# Design review: a nanobody against a winged helix-turn-helix domain-containing protein

The surface covered by the starting nanobody spanned helices and adjoining loops of the target, a winged helix-turn-helix domain-containing protein. It offered aromatic rings to lean against, arginines to pair with, and exposed backbone for hydrogen bonding.

Target sequence: MSTLKTKKTLSQCDQILQHLQSGKTINPRQAWNLFGCYRLGARIHDLRKQNFPIVTKIIYKNGGNFAEYSLRIG

Starting nanobody: QLQLVESGGGLVQAGGSMRLSCAASGSIINYIYGWHRQAPGKQRELVAAIGLGSTDYDDSVKGRFTISRDNTKNTVYLQMNSLKVEDTAVYYCARLPDGFGNDPDYWGQGTQVTVSS

In silico complex, binder last:
Amino acid sequence: MSTLKTKKTLSQCDQILQHLQSGKTINPRQAWNLFGCYRLGARIHDLRKQNFPIVTKIIYKNGGNFAEYSLRIG
Amino acid sequence: QLQLVESGGGLVQAGGSMRLSCAASGSIINYIYGWHRQAPGKQRELVAAIGLGSTDYDDSVKGRFTISRDNTKNTVYLQMNSLKVEDTAVYYCARLPDGFGNDPDYWGQGTQVTVSS
């Protein structure tokens, strides 16, 4: 058995989850800029299937809207 | 108005490789571009996106497809390796919205890729 340490490369889901677990929210622009994730909705769907309690808040700004995601505390 | 012209499609044997090009009529550097594909009877789906410093891929093509760009030629590329019959589709270049999930505002005409066994 090798004794070498193995570095684990985090998936987009893991990176987004760690971000949310730190108490931060995430929107689509942040997902792209921070993690190279263009399909944030798909990753949120994946996390919900893993039973993480992710809350969606719709933000209305400049005549449009976008989703902001967070973990429910409690 | 921005024009996008795809080229490089055709017939290729399974396991083969093909490179698609998307020539833009203006600067691409400050925009996000994507390759979409549409197989017969299916919805058009995003397979890869590229912006300044970032790329993203659909899970079905990760490790096989590489999106890249040449800012001096205003051209976006899709290198497709280890091609499978299920990759058969019309491939479209598009300019993608900046982070908020709206539909692309410019589309190319598409190029047919056919993968034979």
């Amino acid at each position: 058995m090798s004794t070498l340490k193995t570095k684990k490369t985090l998936s987009q889901c893991d990176q987004i989850l760690q971000h949310l677990q730190s108490g931060k929210t995430i929107n689509p622009r942040q997902a792209w800029n921070l993690f190279g994730c263009y399909r944030l909705g798909a990753r949120i769907h994946d996390l919900r299937k893993q039973n993480f309690p992710i809350v969606t808040k719709i933000i209305y700004k400049n005549g449009g809207n976008f989703a902001e995601y967070s973990l429910r505390i409690g | 108005q921005l024009q996008l012209v795809e080229s490089g499609g055709g017939l290729v044997q399974a396991g083969g490789s093909m490179r698609l090009s998307c020539a833009a009529s203006g600067s691409i550097i400050n925009y996000i571009y994507g390759w979409h594909r549409q197989a017969p009877g299916k919805q058009r789906e995003l397979v890869a996106a590229i912006g300044l410093g970032s790329t993203d891929y659909d899970d079905s093509v990760k490790g096989r497809f590489t999106i890249s760009r040449d800012n001096t030629k205003n051209t976006v590329y899709l290198q497709m390796n280890s091609l499978k019959v299920e990759d058969t589709a019309v491939y479209y270049c598009a300019r993608l919205p900046d982070g908020f999930g709206n539909d692309p505002d410019y589309w190319g005409q598409g190029t047919q890729v056919t993968v034979s066994s």

All structures and outcomes here were computed, and none was confirmed by experiment. Residues are numbered sequentially along each chain, without an antibody numbering scheme.

At the start, target Y38 was surrounded by binder I32, L46, A49 and L96 and hydrogen-bonded to the backbone of binder P97. Binder I32 and S54 lay against target W32, while binder D56 hydrogen-bonded to target Q12 and the Y38 backbone. Binder D58 and D98 formed salt bridges with target R39 and R29, respectively. Each design below was made from, and compared with, the best one so far, called the working design.

## F100Y

With F100Y, the binder was predicted to hold the target less firmly. In CDR3, F100 had rested against target N27, R29 and F66. Tyrosine added only a hydroxyl, but the variant could not be placed reliably on the target, leaving the cause unclear. The edit was dropped.

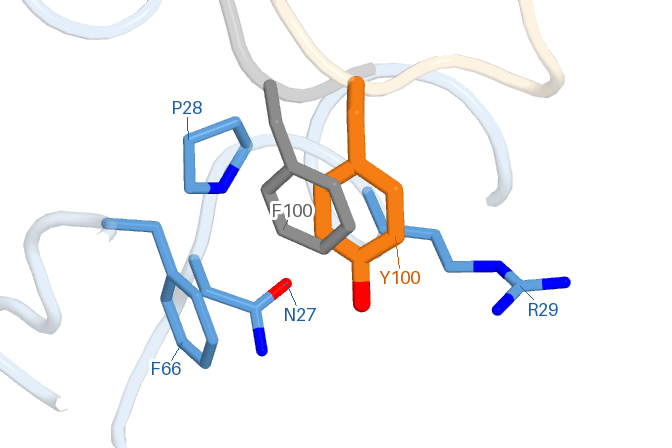
F100Y, with the old side chain in gray, the new one in orange, and target N27, P28, R29 and F66 in blue. Only one of the repeated predictions is pictured each time, with dashes for its possible hydrogen bonds; the text goes by what most predictions agree on, which may be fewer bonds.

## I32L

With I32L, the binder was expected to bind less tightly. This CDR1 isoleucine had touched target W32 and Y38, and the leucine version had no dependable binding pose. The two side chains are equal in size but branch differently, so shape may have mattered beside these rings. Isoleucine stayed.

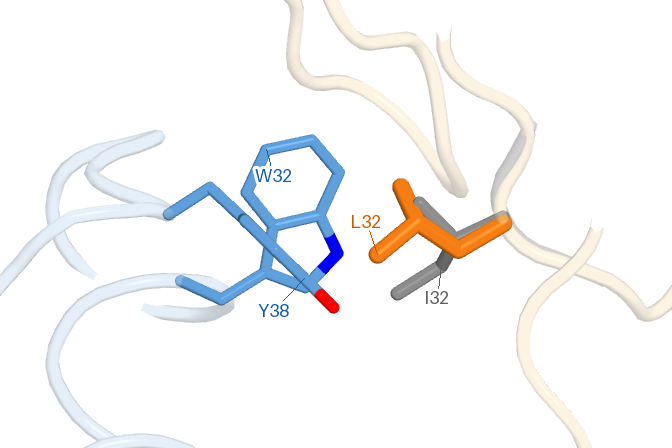
I32L laid onto the earlier design's pose, beside target W32 and Y38.

## S54N

Next came S54N, which helped predicted binding. In CDR2, serine had simply touched target W32. Asparagine kept that contact, hydrogen-bonded to the W32 backbone and reached target G36. Its longer amide side chain probably spanned the gap to the target's main chain more easily. The edit entered the working design.

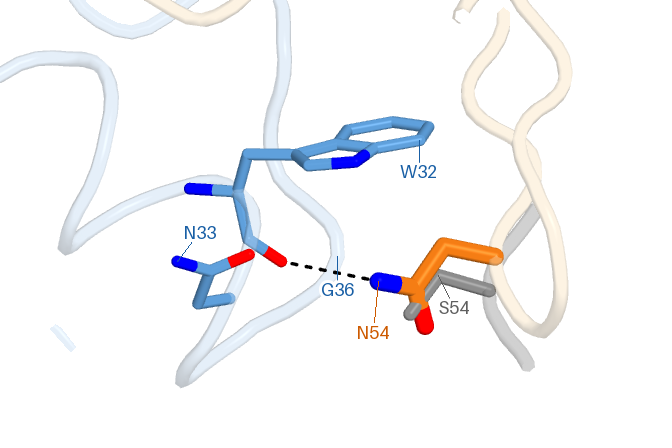
S54N with target W32, N33 and G36.

## D58Q/D98S

When D58Q/D98S was made, modelled recognition of the target continued essentially unaltered. The salt bridges from CDR2 to target R39 and from CDR3 to target R29 both disappeared, and neither new residue found a lasting partner. The bridges may have been worth little, as often happens when water competes for exposed charges. Both aspartates were retained.

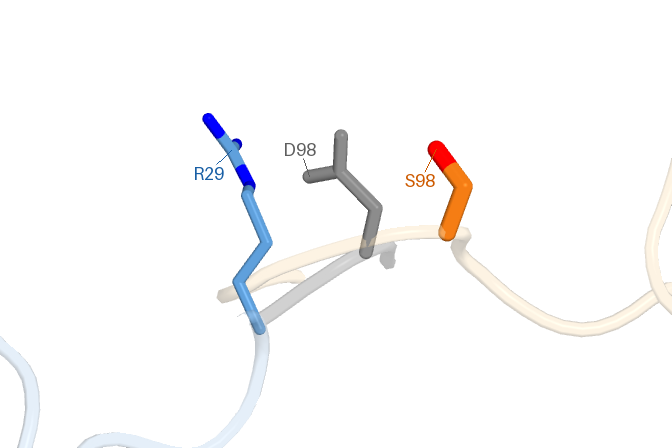
D98S with target R29.

## F100Y/N102K

The F100Y/N102K variant bound the target better in the prediction. Binder Y100 lay against target R29 and F66, as phenylalanine had, and CDR3 position 102 made no stable contact before or after. Elsewhere, target W32 gained a hydrogen bond from the binder's G51 backbone and a contact with binder D56, while binder A49 left target Y38.

The gain may have come from this resettling. F100Y alone had been unfavorable, but before S54N was present, so neither edit could take sole credit. Both were carried forward.

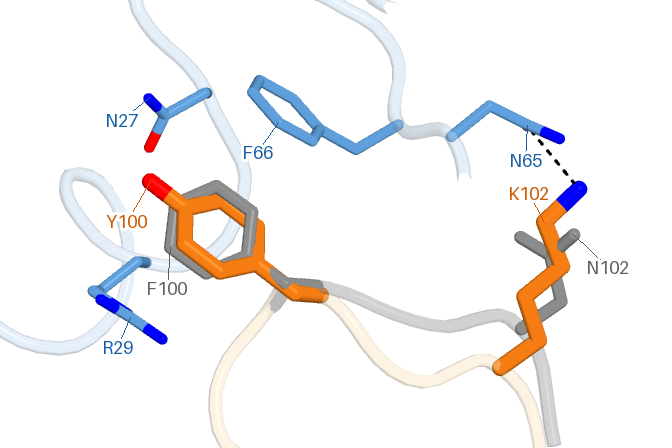
F100Y/N102K with target N27, R29, N65 and F66.

## P104K

P104K registered as a predicted affinity gain. Neither proline nor lysine at this CDR3 position touched the target consistently, so direct contacts did not explain it. Removing proline's backbone constraint may have let the loop settle more favorably. K104 joined the working design.

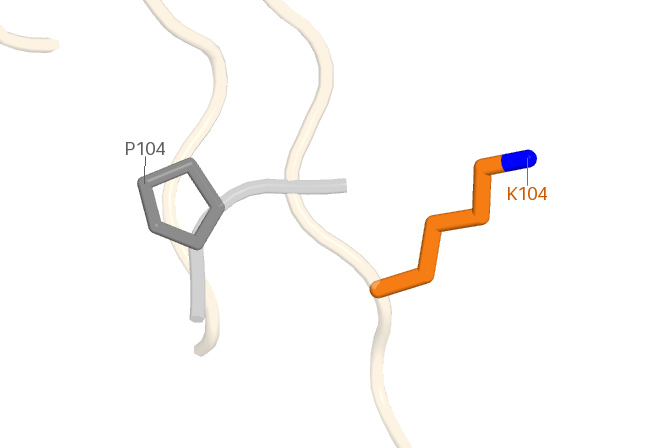
P104K with the old binder laid onto the new pose and no target residue near enough to draw.

## Y100H

With Y100H, the modelled binder held the target about as firmly. In the working design, Y100 leaned on target R29. Histidine touched target N27, P28, R29 and F66 and hydrogen-bonded to N27 and the R29 backbone. The new bonds perhaps only repaid the cost of stripping water from polar groups. Tyrosine remained.

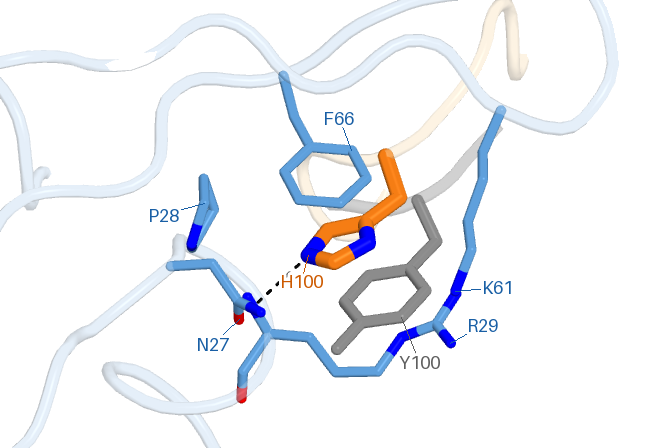
Y100H with target N27, P28, R29, K61 and F66.

## P97S/G101T

With P97S/G101T, the binder was expected to bind more tightly. In CDR3, S97 preserved the backbone hydrogen bond to target Y38. Where G101 had only grazed the target, T101 settled against target N65 and hydrogen-bonded to its backbone through both main chain and side chain. Binder Y100 moved from target R29 to K61, bonding to the K61 and N62 backbones, and binder I32 lost touch with target Y38.

Pairing with the target's strand at N65 was a plausible source of the gain, though the edits were not tested separately. Both were adopted.

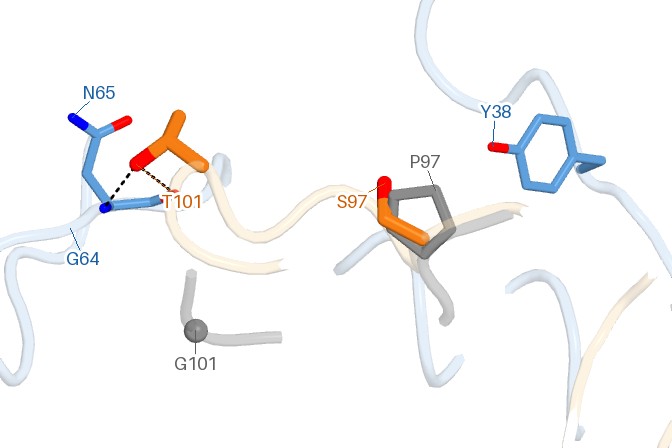
P97S/G101T with target Y38, G64 and N65, the old binder laid onto the new pose.

## I32M

The next edit, I32M, hurt predicted binding. Isoleucine had touched target W32, and methionine reached target Y38 as well. Binder A49 also regained Y38, but the hydrogen bond from the binder's S97 backbone to Y38 was lost. The longer side chain may have disturbed the fit around that ring. The edit was set aside.

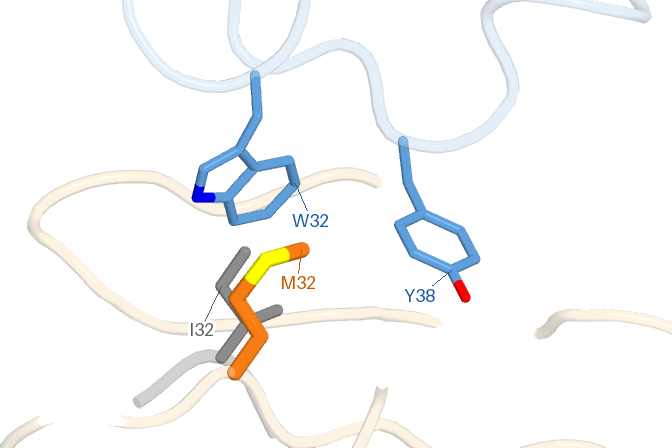
I32M with target W32 and Y38.

## I32T/D56S

Once I32T/D56S was made, computed recognition of the target deteriorated sharply. Binder I32 had touched target W32, and binder D56 had lain against target W32 and G36 while bonding to Q12 and the Y38 backbone. No trustworthy pose emerged for the variant. Threonine is less hydrophobic, and serine is shorter and uncharged, so either edit could have been responsible. Neither was kept.

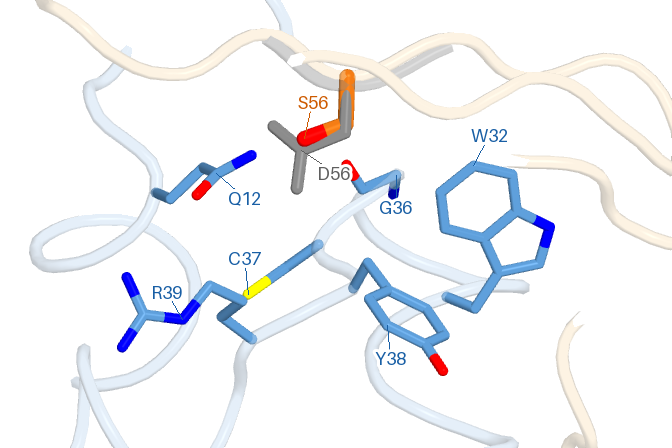
D56S laid onto the earlier design's pose, with target Q12, W32, G36, C37, Y38 and R39.

## Y100R

The Y100R variant was predicted to bind the target worse. Tyrosine had bonded to the backbones of target K61 and N62 and lain along K61, G64, N65 and F66. Arginine instead touched target R29 and F66, bringing its positive charge close to R29 and K61. Repulsion was the likely cause, and Y100 stayed.

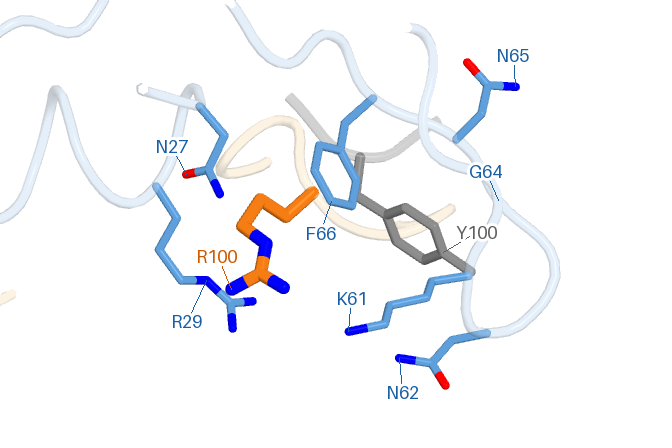
Y100R with target residues including R29, K61, N62 and F66.

## D56V/T101A

D56V/T101A registered as a large predicted affinity loss. Valine still touched target W32 and G36 but could not reproduce aspartate's hydrogen bonds to Q12 and the Y38 backbone. Alanine merely brushed target N65, without threonine's backbone pairing.

The pose shifted, separating binder L46 from target R39, binder N54 from target G36 and binder S97 from target Y38. New contacts, including a hydrogen bond from binder H36 to target Y38, did not compensate. Lost polar anchoring probably explained the result, though each edit's share was unknown. Both were discarded.

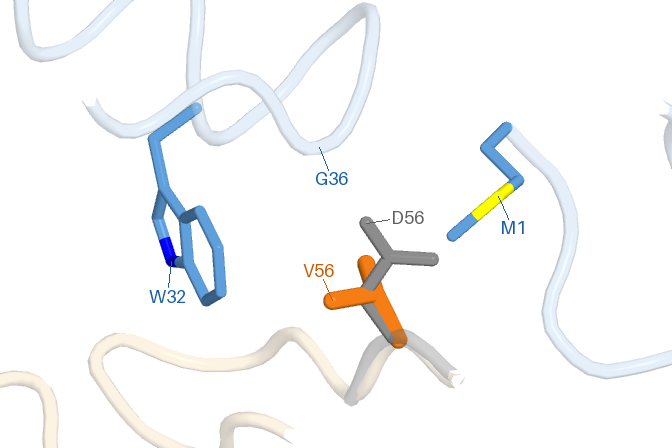
D56V with target M1, W32 and G36, the old binder laid onto the new pose.

## K102N

With K102N, the binder was predicted to hold the target about as firmly. By now K102 bonded to the backbone of target N62 and lay against G63 and G64, all of which asparagine only skimmed. Binder Y100 also lost its contacts with target N62, G64 and N65. These interactions therefore seemed dispensable, but with no gain from the edit, K102 remained.

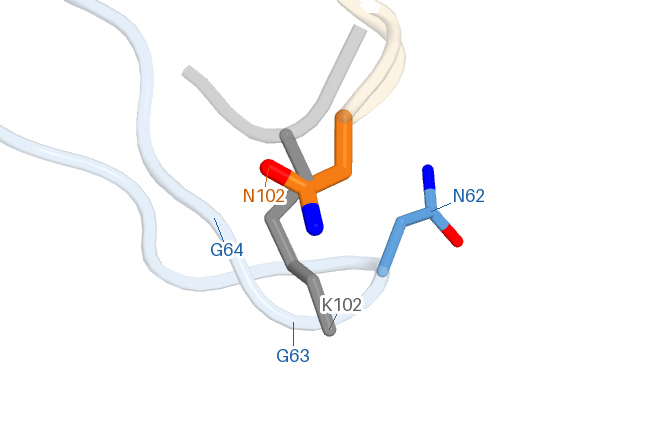
K102N with target N62, G63 and G64.

## Y100F

With Y100F, the binder was expected to bind about as tightly. Lacking the hydroxyl, the ring gave up its bonds to the target's K61 and N62 backbones and rested on R29 and F66. Binder K102 lost its bond to target N62 too. An aromatic ring apparently had comparable alternative seats here. The working design kept tyrosine.

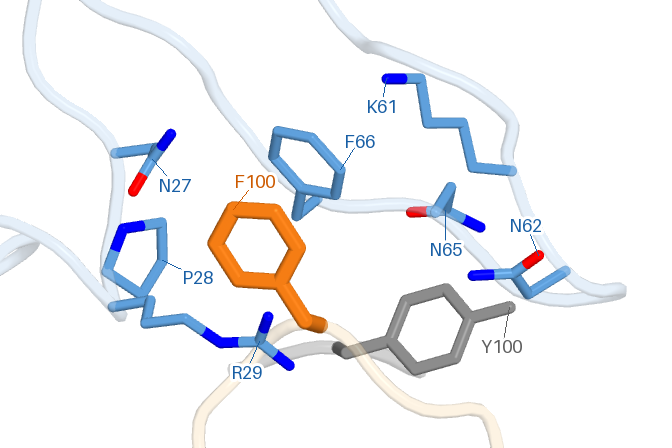
Y100F with target residues including R29, K61, N62 and F66.

## L96I/T101S

The next pair, L96I/T101S, hurt predicted binding badly. CDR3 position 96 still touched target Y38, but S101 lost the pairing with target N65 and only brushed G64. Binder Y100 no longer leaned on target K61. Threonine's methyl group may have helped orient the loop, or isoleucine's branch near the backbone may have displaced it. Neither edit was carried forward.

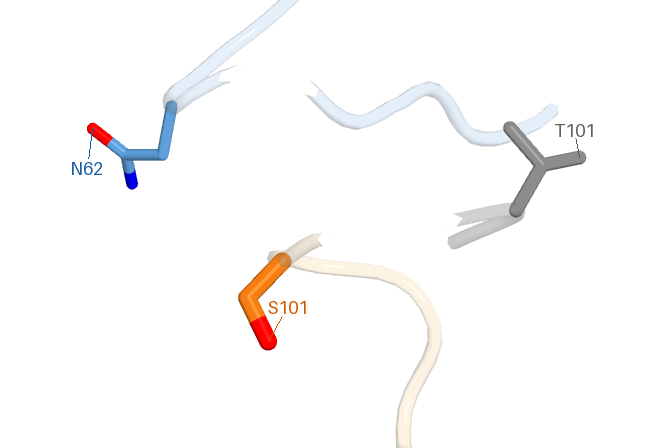
T101S with target N62, the old binder laid onto the new pose.

## A49V

When A49V was made, modelled recognition deteriorated greatly. This CDR2 alanine had touched target W32, and valine reached Y38 as well. However, binder L46 lost target R39, and binder D56 lost both target G36 and its bond to the Y38 backbone. The added bulk probably wedged neighboring contacts apart. Alanine was retained.

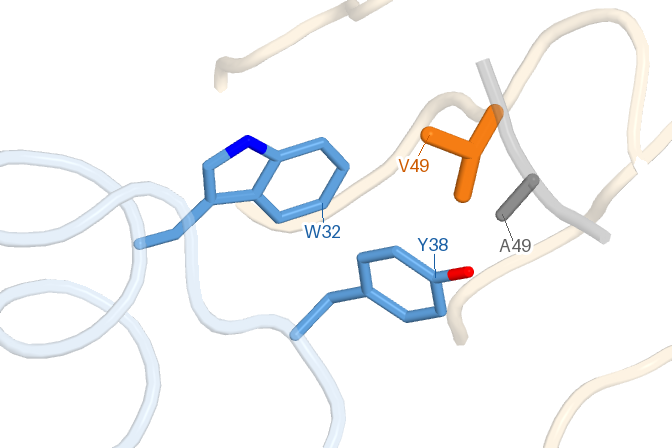
A49V with target W32 and Y38.

## L96F

The L96F variant bound the target far worse in the prediction. Phenylalanine touched target Y38 as leucine had, but the binder's S97 backbone lost its bond to that residue, and binder Y100 came away from target K61. The larger, rigid ring likely pushed CDR3 out of position. Leucine stayed.

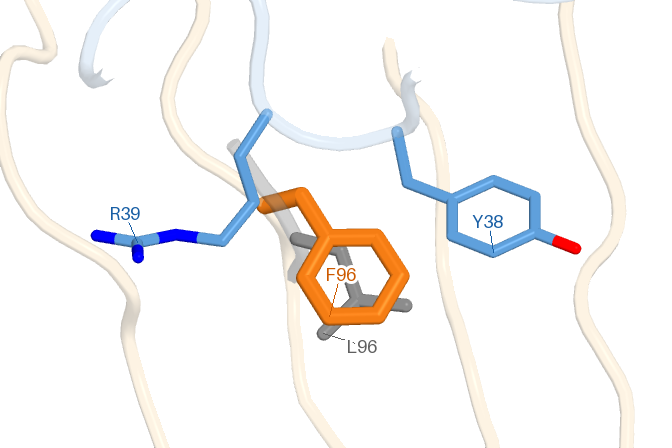
L96F with target Y38 and R39, the old binder laid onto the new pose.

## N54S/Y100F

N54S/Y100F registered as a large loss in computed affinity. Serine kept the contact and hydrogen bond with target W32 but no longer reached G36. F100 moved toward target N27, P28 and R29, still touching F66. Binder G51 and D56 lost their hold on target W32, binder K102 lost its bond to target N62, and binder I32 regained target Y38.

Since Y100F alone had changed little and S54N had helped, N54S was the likelier cause, although the edits may have acted together. Neither was adopted.

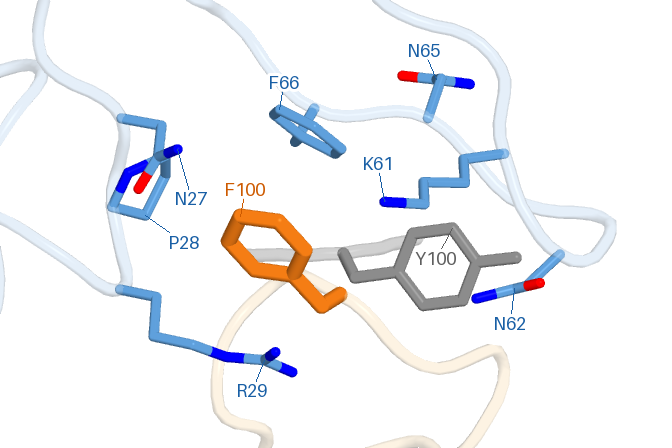
Y100F with target N27, P28, R29, K61, N62, N65 and F66.

## S54N/P97S/F100Y/G101T/N102K/P104K

The best design overall was the one reached with P97S/G101T, carrying all these edits. It was predicted to bind far better than the starting nanobody, and its interface was modelled with confidence.

Final sequence: QLQLVESGGGLVQAGGSMRLSCAASGSIINYIYGWHRQAPGKQRELVAAIGLGNTDYDDSVKGRFTISRDNTKNTVYLQMNSLKVEDTAVYYCARLSDGYTKDKDYWGQGTQVTVSS

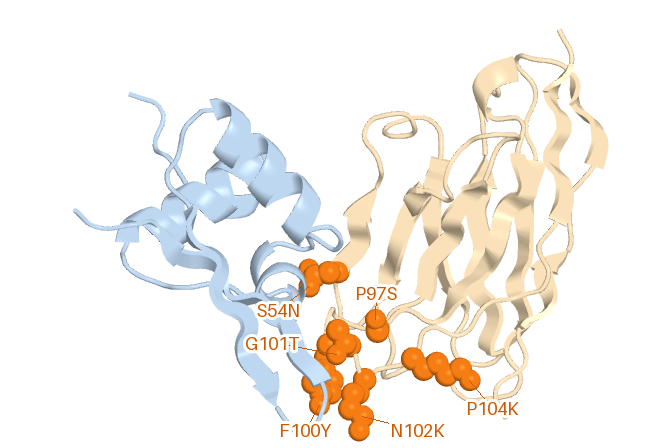
The whole final complex, with the target in pale blue, the binder in pale orange and side chains that differ from the start as orange spheres.

The predictions favored a close fit around target W32 and Y38, supplied by binder I32, a small A49 and L96, alongside the untested L46. They also favored polar side chains able to reach the target's backbone: binder N54 at target W32, binder D56 at target Y38 and binder T101 at target N65. The evidence for D56 and T101 came only from paired edits.

Binder position 100 suited an aromatic ring, with tyrosine, histidine and phenylalanine comparable in later working designs. Lysine was preferred to proline at binder position 104 despite making no steady contact. The salt bridges from binder D58 and D98 and the contacts of K102 appeared to matter little.

The changes to avoid, according to the predictions, were extra bulk at binder positions 49 and 96, reshaping I32, shortening N54, disturbing the hydrogen bonds of D56 and T101, and placing a positive charge at position 100, near target R29 and K61.